# Side-chain replacements in a nanobody directed at a BrnT family toxin

The target was a bacterial BrnT family toxin: MAGELDWEAALVWVDDRFEYNETRMIALAPKTEILYYVAFVDRGDVRRIISLRRANRREVKHYVENL

The starting nanobody, numbered sequentially along its chain, was: DVQLVESGGGLVQPGGSLRLSCAYSGSIYAILIMDWYRQAPGKERELVAGILPGSANYADSTNYADSVKGRFTISRDSAKNTVYLQMNSLKPEDTAVYYCNALFLLRGGAGSYWGQGTQVTVSS

In silico complex, binder last:
């Protein structure tokens, strides 16, 4: 599922809500007709998805305003 | 080019019903949100109802202002490129211009689009 996200159209930022062992990232990325909220880390050339869910209304508005 | 066209407004008695339509067209890659807003004279524009379209794996997600819950229903017909607002048990305080707003994903980015508005008048 995560491999089908359109990362080229994604809005991405650092998750600074907590002090993590690794730099955690958040993305709002489309797949087909749905915008997804994705938490992930990059380890070298490998992207590890921590969690994935449908974006809520506020997050969709944020995406449109900042894309 | 993207267009939103509202229809279905009119004059109706208290307790009556109306169905508003918002037809959309253009080179749209995805619909992110479709909303109905309203604005009465001398008041701020307020959100009435919204819909986040779903897919085969997700149901549509809807939300409503407290003042219309149980009376209004937002829905969509993707085959007709139309979003509806079914308004039942109408009250004089529902009198307003109703606007359709859409947040679309296009090939060149995302955008927010508004219709022209349609007048709803609830009066004896």
């Amino acid at each position: 599922m995560a491999g089908e996200l359109d990362w080229e159209a994604a809005l991405v930022w650092v998750d600074d809500r907590f002090e993590y062992n690794e730099t955690r990232m958040i993305a709002l990325a489309p797949k087909t007709e749905i915008l997804y909220y994705v938490a992930f880390v990059d380890r070298g050339d490998v992207r590890r998805i921590i969690s994935l869910r449908r974006a809520n209304r506020r997050e969709v508005k944020h995406y449109v305003e900042n894309l | 080019d993207v267009q939103l066209v509202e229809s279905g407004g009119g004059l109706v008695q208290p307790g009556g019903s109306l169905r508003l339509s918002c037809a959309y067209s253009g080179s749209i890659y995805a619909i992110l949100i479709m909303d109905w807003y309203r604005q009465a004279p001398g008041k701020e524009r307020e959100l009435v109802a919204g819909i986040l379209p779903g897919s085969a794996n997700y149901a549509d997600s809807t939300n409503y202002a407290d003042s219309v819950k149980g009376r209004f229903t937002i829905s969509r017909d993707s085959a007709k490129n139309t979003v509806y607002l079914q308004m039942n048990s109408l009250k004089p305080e529902d009198t307003a211009v109703y606007y359709c707003n859409a947040l679309f994903l296009l090939r060149g980015g995302a955008g927010s689009y508004w219709g022209q508005g349609t007048q709803v008048t609830v009066s004896s």

Every structure and binding outcome described here was predicted by computation, not measured.

## 1. Asp35Glu and Ala110Val

The binder was altered by Asp35Glu and Ala110Val, and its predicted grip was greatly loosened. Asp35 in CDR1 had formed a salt bridge with target Arg57, and Ala110 in CDR3 had rested against target Val64. Both replacements added bulk, possibly crowding the target helix, but no reliable pose emerged to confirm this. The starting design was retained.

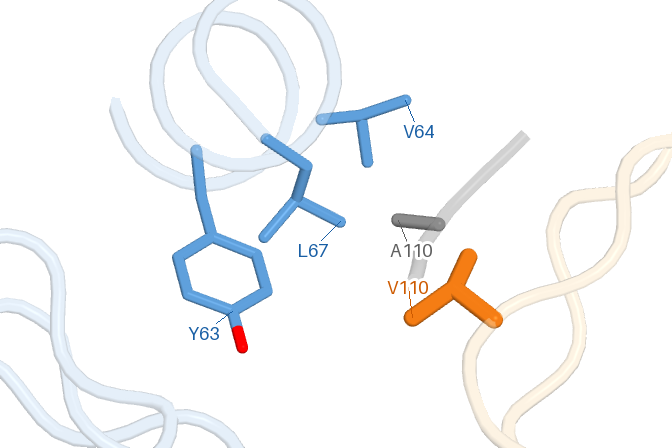
Ala110Val beside target Tyr63, Val64 and Leu67, with the old side chain gray, the new one orange and target residues blue. Only one of the repeated predictions is pictured each time, with dashes for its possible hydrogen bonds; the text follows the consensus of the predictions, so the two can differ.

## 2. Ile31Asn, Asp35Trp and Gly54Gln

Together, Ile31Asn, Asp35Trp and Gly54Gln rendered the modelled binder far less sticky, and were discarded. Ile31 had only grazed target Glu33, and Gly54 target Ile34 and Arg54. The variant could not be placed with confidence. A large, uncharged tryptophan cannot preserve the salt bridge to target Arg57, making it a plausible, though unproven, cause.

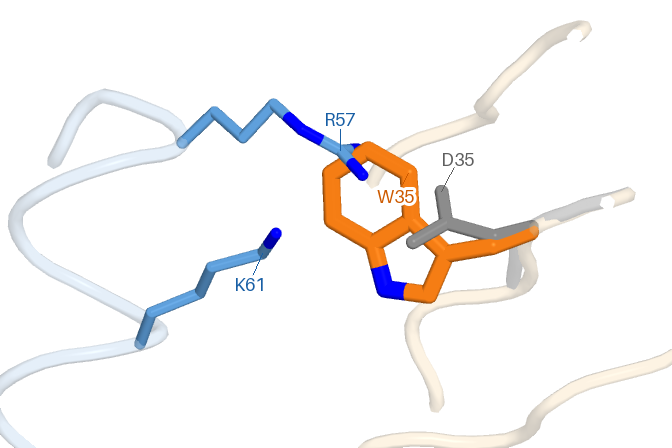
Asp35Trp near target Arg57 and Lys61, with the variant laid onto the earlier design's pose.

## 3. Ala30Ser and Ser55Asp

Given Ala30Ser and Ser55Asp, the binder was predicted to bind better. In CDR1, Ser30 kept alanine's packing against target Glu33 and added a hydrogen bond to that residue's backbone. In CDR2, Asp55 still lay against target Ile34 and gained a hydrogen bond to target Tyr36. Either new bond could have helped, since neither came at the expense of the position's existing contact. Both replacements were carried forward.

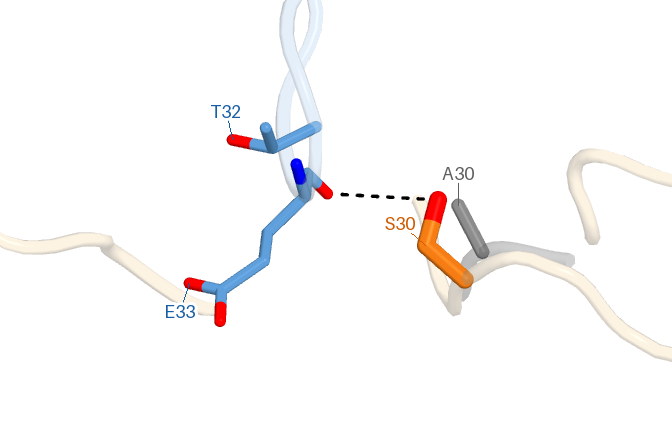
Ala30Ser beside target Thr32 and Glu33.

## 4. Ile33Ala and Asn57Asp

The variant with Ile33Ala and Asn57Asp was predicted to bind more weakly than the best design so far, and was dropped. Ile33 had packed against target Arg57, Val60 and Lys61, whereas alanine merely brushed the first two. Asp57 stayed against target Met1 and gained a salt bridge to target Lys31, while binder Ser30 shifted from target Glu33 to the Thr32 backbone. The lost packing may have outweighed the new charge pair.

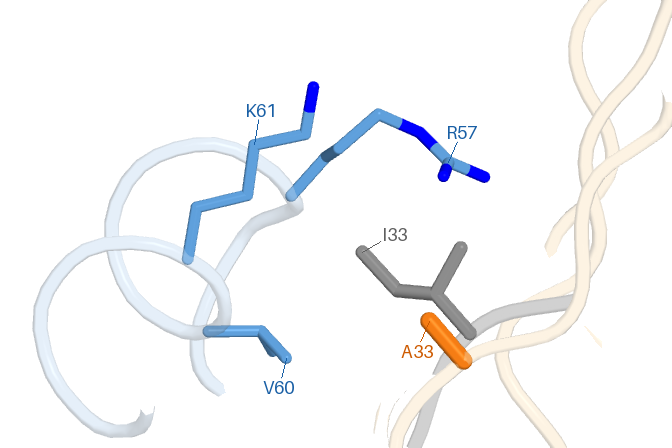
Ile33Ala near target Arg57, Val60 and Lys61.

## 5. Ile33Leu and Leu103Asp

Ile33Leu and Leu103Asp were expected to improve binding, and both were adopted. Leu33 kept isoleucine's packing against target Arg57 and Lys61, though not Val60. In CDR3, Asp103 lay against target Lys61 and Val64, as leucine had, and added a salt bridge to Lys61. Binder Asp35 now reached that lysine too. Better pairing of the helix's positive charges was one possible explanation, but neither replacement was tested alone.

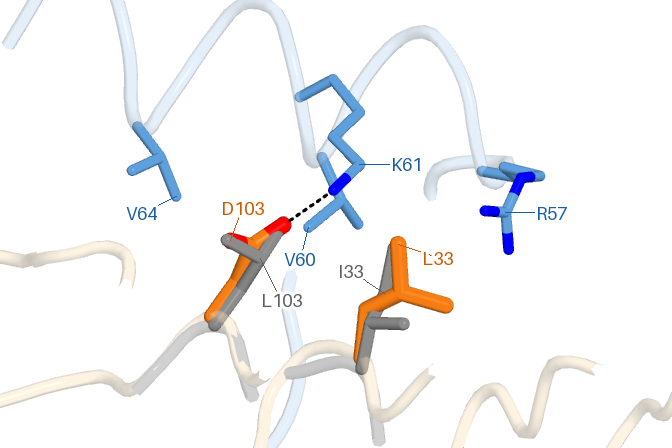
Ile33Leu and Leu103Asp with target Arg57, Val60, Lys61 and Val64.

## 6. Leu32Ile and Asp103Val

With Leu32Ile and Asp103Val, the binder's computed hold slackened sharply, and neither was kept. Leu32 had packed against target Ile34, Val60 and Tyr63; isoleucine, which branches nearer the backbone, met only Glu33 and Val60. Val103 touched target Val60 and Val64 but left Lys61, and binder Ser30 lost its bond to target Glu33. Shape may therefore have mattered at position 32 as well as hydrophobicity, although the lost salt bridge confounded the comparison.

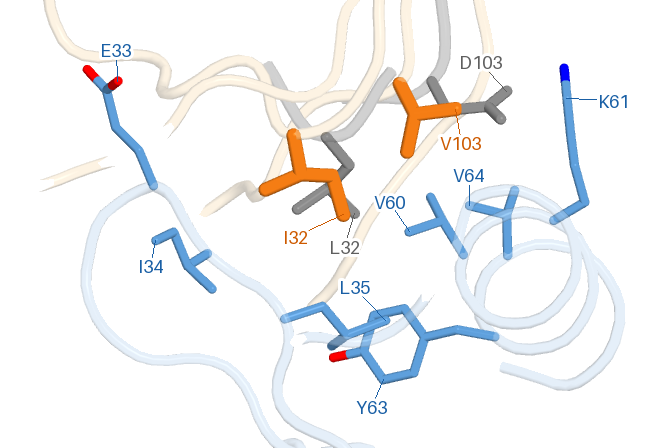
Leu32Ile and Asp103Val among target Glu33, Ile34, Leu35, Val60, Lys61, Tyr63 and Val64.

## 7. Gly54Asp and Gly109His

Gly54Asp and Gly109His made the binder much less sticky in the prediction, and were rejected. Asp54 turned a glancing contact with target Arg54 into a salt bridge, while His109, like glycine, scarcely reached target Leu67. However, the hydrogen bonds from binder Ser30 to target Glu33 and binder Asp55 to target Tyr36 disappeared. Glycine permits backbone angles that other residues resist, so either replacement may have distorted its loop.

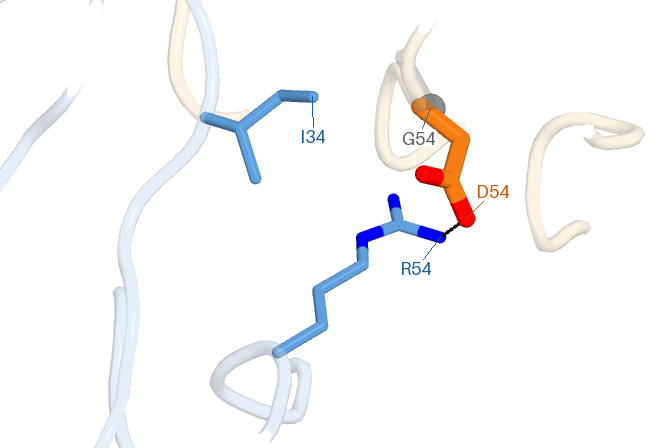
Gly54Asp beside target Ile34 and Arg54.

## 8. Leu33Lys and Tyr58Lys

When the binder received Leu33Lys and Tyr58Lys, it was judged likely to bind far worse, and no dependable pose was found. Leu33 had lain against target Arg57 and Lys61. Tyr58, in CDR2, had covered target Tyr36, Arg53 and Arg54 and hydrogen-bonded to the Arg54 backbone. Both lysines presumably brought positive charge to already positive surfaces, and neither was retained.

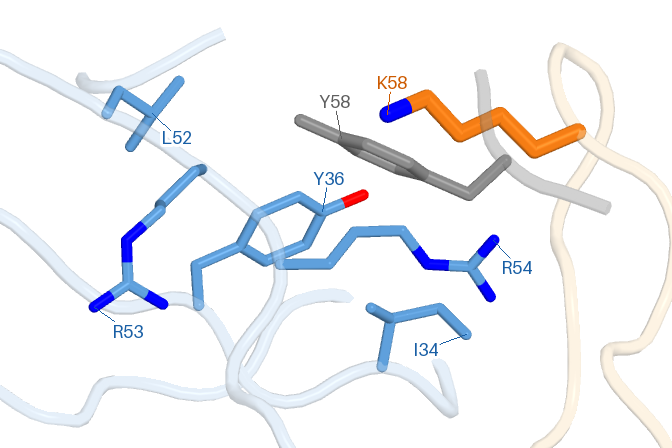
Tyr58Lys near target Ile34, Tyr36, Leu52, Arg53 and Arg54.

## 9. Leu33Asn and Asp103Glu

The Leu33Asn and Asp103Glu variant showed predicted binding on par with the best design so far, which stayed in place. Asn33 made only faint contact with the helix that leucine had packed against. Glu103 preserved the salt bridge to target Lys61 and extended its packing to Val60, while binder Tyr37 gained a hydrogen bond to target Arg57. These gains may have offset the loss.

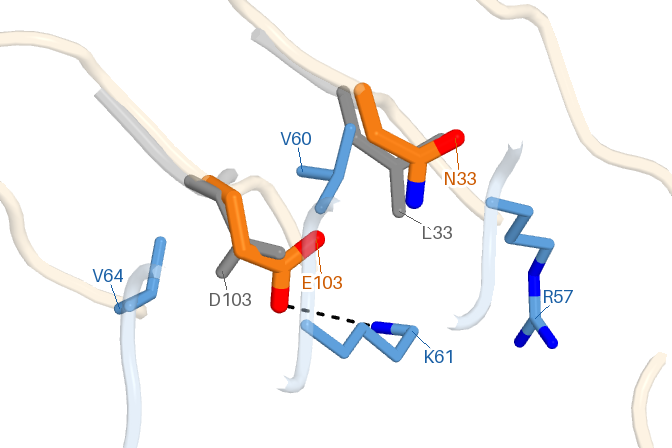
Asp103Glu and Leu33Asn with target Arg57, Val60, Lys61 and Val64.

## 10. Ser30Arg and Asp35Glu

Ser30Arg and Asp35Glu were expected to weaken binding, and were set aside. Arg30 left target Glu33 for Pro30 and Thr32 and formed a salt bridge with target Asp6. Glu35 kept the bridges to target Arg57 and Lys61. Yet binder Leu33 no longer packed against Arg57, and binder Asp55 switched its hydrogen bond from target Tyr36 to Thr32. The longer side chains may have displaced their neighbors.

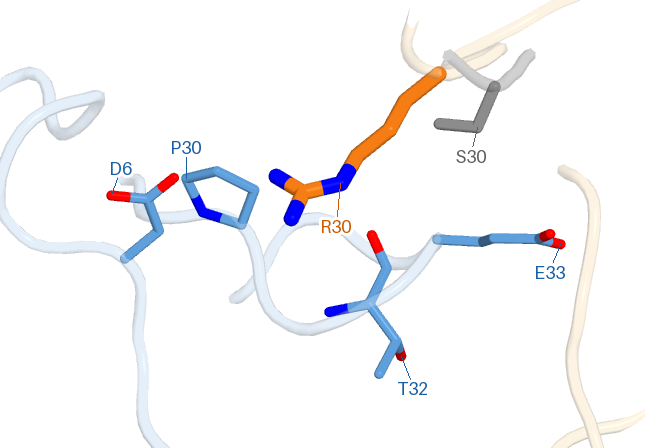
Ser30Arg with target Asp6, Pro30, Thr32 and Glu33.

## 11. Ser30Lys and Gly109Phe

The binder was modified by Ser30Lys and Gly109Phe, which loosened its modelled grip. Lys30 lay against target Thr32 and Glu33 without serine's backbone hydrogen bond, and Phe109 still only skimmed target Leu67. Binder Asp55 and Tyr58 also lost their bonds to target Tyr36 and Arg54, respectively. As with arginine, a long basic residue seemed less suited to position 30 than serine. The pair was not kept.

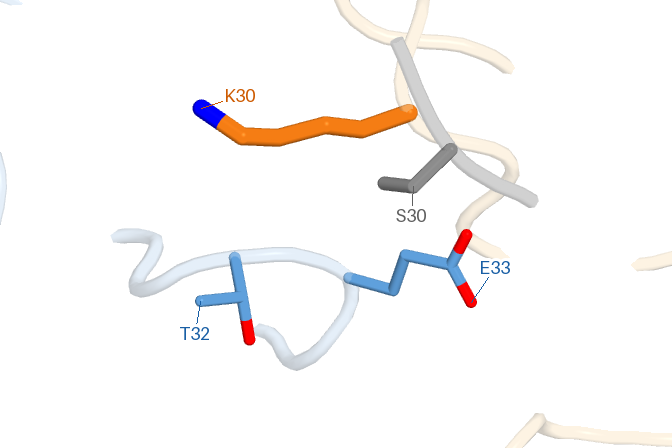
Ser30Lys beside target Thr32 and Glu33.

## 12. Leu32Asp and Asp103Ala

In this round, Leu32Asp and Asp103Ala left the binder far less sticky by prediction, and were abandoned. No trustworthy pose was obtained. Aspartate would have put a charge against the hydrophobic target residues Ile34, Val60 and Tyr63, where shedding its water is costly. Alanine could not keep the salt bridge to target Lys61 and offered little bulk in return.

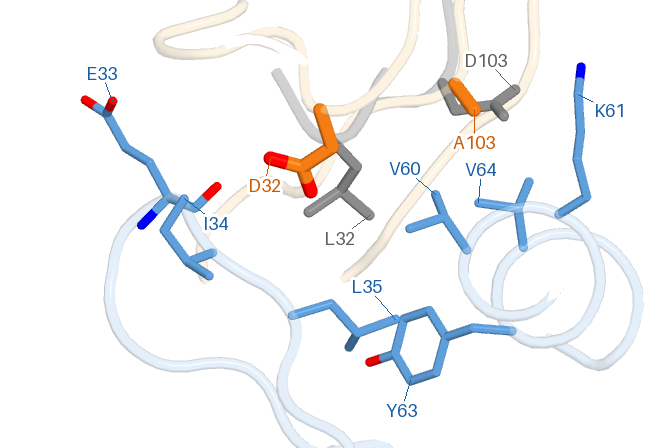
Leu32Asp and Asp103Ala among target Glu33, Ile34, Leu35, Val60, Lys61, Tyr63 and Val64.

## 13. Pro53Phe, Asp103Leu and Gly108Ser

Given Pro53Phe, Asp103Leu and Gly108Ser, the binder was predicted to bind better, and all three were carried forward. The restored Leu103 gave up the salt bridge but packed across target Val60, Lys61 and Val64, so charge was apparently dispensable there. Phe53, like proline, only grazed target Ile34 and Arg54, and position 108 still made no lasting contact. Binder framework residue Asn63 gained packing and a hydrogen bond with target Arg57, whereas binder Leu32 left target Tyr63 and binder Asn101 lost its bond to Lys61. These contacts did not reveal which replacement was responsible.

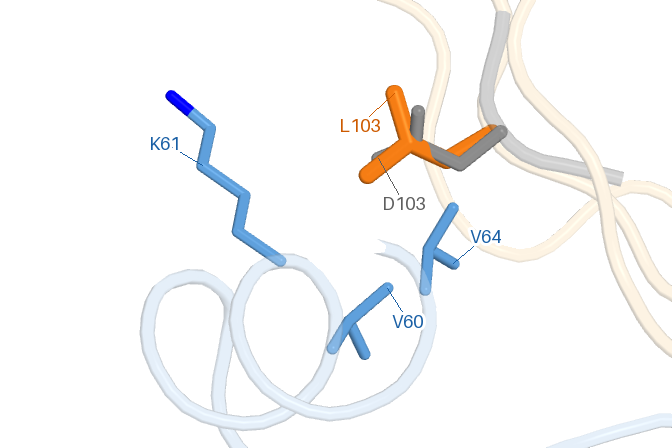
Asp103Leu against target Val60, Lys61 and Val64.

## 14. Asp35Asn and Leu52Gln

The Asp35Asn and Leu52Gln variant was computed to bind much more weakly than the best design so far, and was discarded. Neutral Asn35 offered only a hydrogen bond to target Arg57 in place of salt bridges to Arg57 and Lys61. In CDR2, Gln52 traded leucine's packing against target Arg54 and Asn56 for a hydrogen bond to the target Ala55 backbone. Binder Leu32 also slipped off target Ile34. The new hydrogen bonds seemed poor substitutes for charge pairing and packing.

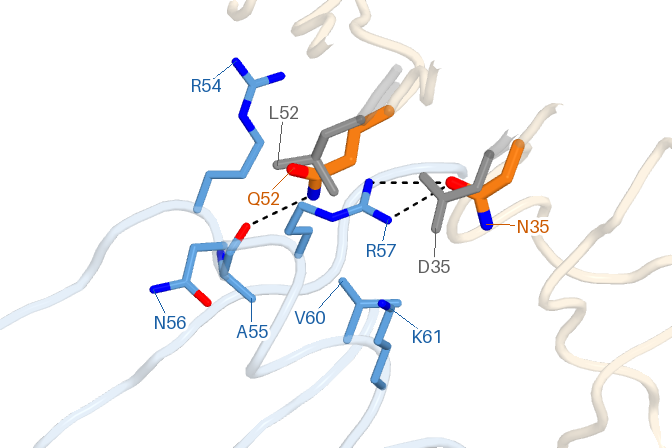
Leu52Gln and Asp35Asn with target Arg54, Ala55, Asn56, Arg57, Val60 and Lys61.

## 15. Asp35Tyr and Leu105Ala

Asp35Tyr and Leu105Ala were expected to weaken binding severely, and were rejected. The pose was too uncertain for contacts to be assigned. Tyrosine removed the charge facing target Arg57 and Lys61, while alanine shortened the CDR3 side chain that had rested on target Pro30. Either loss could have contributed.

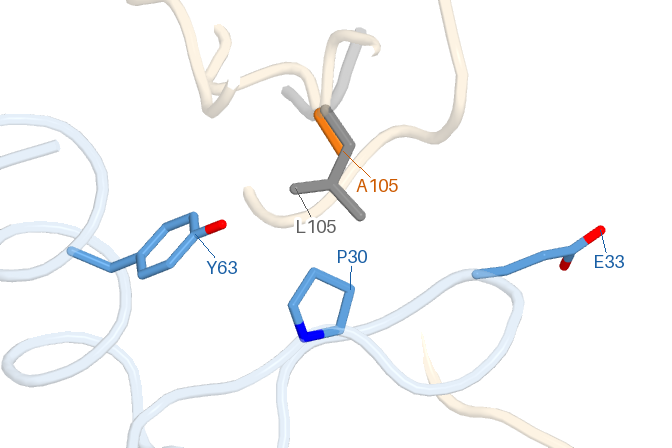
Leu105Ala near target Pro30, Glu33 and Tyr63, with the variant laid onto the earlier design's pose.

## 16. Tyr58Asp and Ser112Gly

Tyr58Asp and Ser112Gly greatly relaxed the binder's predicted hold, and were not adopted. Asp58 kept only the packing against target Arg54, losing tyrosine's contacts with Tyr36 and Arg53 and its backbone hydrogen bond. Binder Asp55 also lost its bond to Tyr36. Position 112 remained marginal beside target Val64. Since variants with either charge at position 58 fared badly, the broad aromatic ring probably mattered.

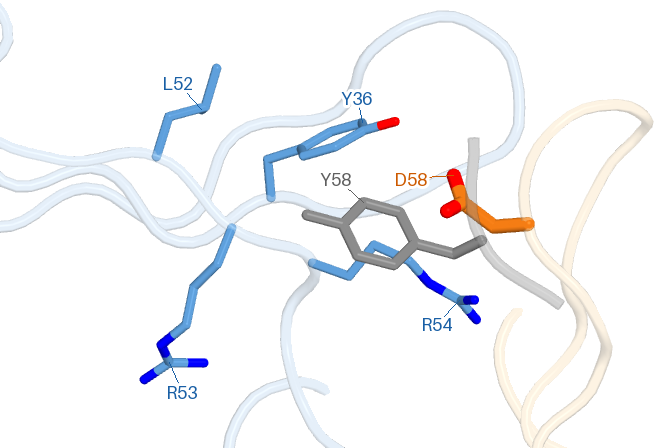
Tyr58Asp near target Tyr36, Leu52, Arg53 and Arg54.

## The final design and the target's preferences

The best design overall came from round 13 and carried Ala30Ser, Ile33Leu, Pro53Phe, Ser55Asp and Gly108Ser. It was predicted to bind far better than the starting nanobody, with a confidently modelled interface.

Its sequence was: DVQLVESGGGLVQPGGSLRLSCAYSGSIYSILLMDWYRQAPGKERELVAGILFGDANYADSTNYADSVKGRFTISRDSAKNTVYLQMNSLKPEDTAVYYCNALFLLRSGAGSYWGQGTQVTVSS

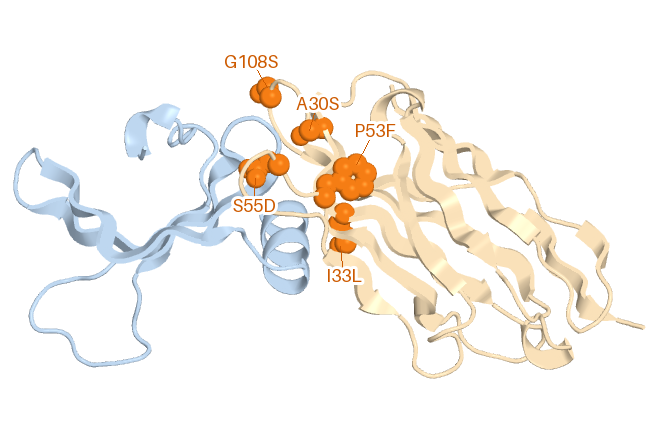
The final complex, with the target pale blue, the binder pale orange and side chains that differ from the start as orange spheres.

Because replacements always came in groups, the preferences at individual positions remained inferences. Along the target helix, the predictions favored a short acid at binder position 35, paired with target Arg57 and Lys61. They favored leucines around it, at 32 against target Ile34 and Val60, at 33 against Arg57 and Lys61, and at 103 against Val60, Lys61 and Val64, where an acid was also accommodated.

Along the target's strands and loops, they favored an aromatic binder Tyr58 over target Tyr36, Arg53 and Arg54, with binder Leu52 against target Arg54 and Asn56 and binder Leu105 against target Pro30. Small polar side chains suited the edges, where binder Ser30 bonded to the target Glu33 backbone and binder Asp55 to target Tyr36.

The predictions disfavored neutral or bulkier residues at binder position 35, charge at 32 or 58, lysine or alanine at 33, long basic residues at 30, and filling in the glycines at 54 and 109. An added salt bridge was not enough when established packing and hydrogen bonds were lost alongside it.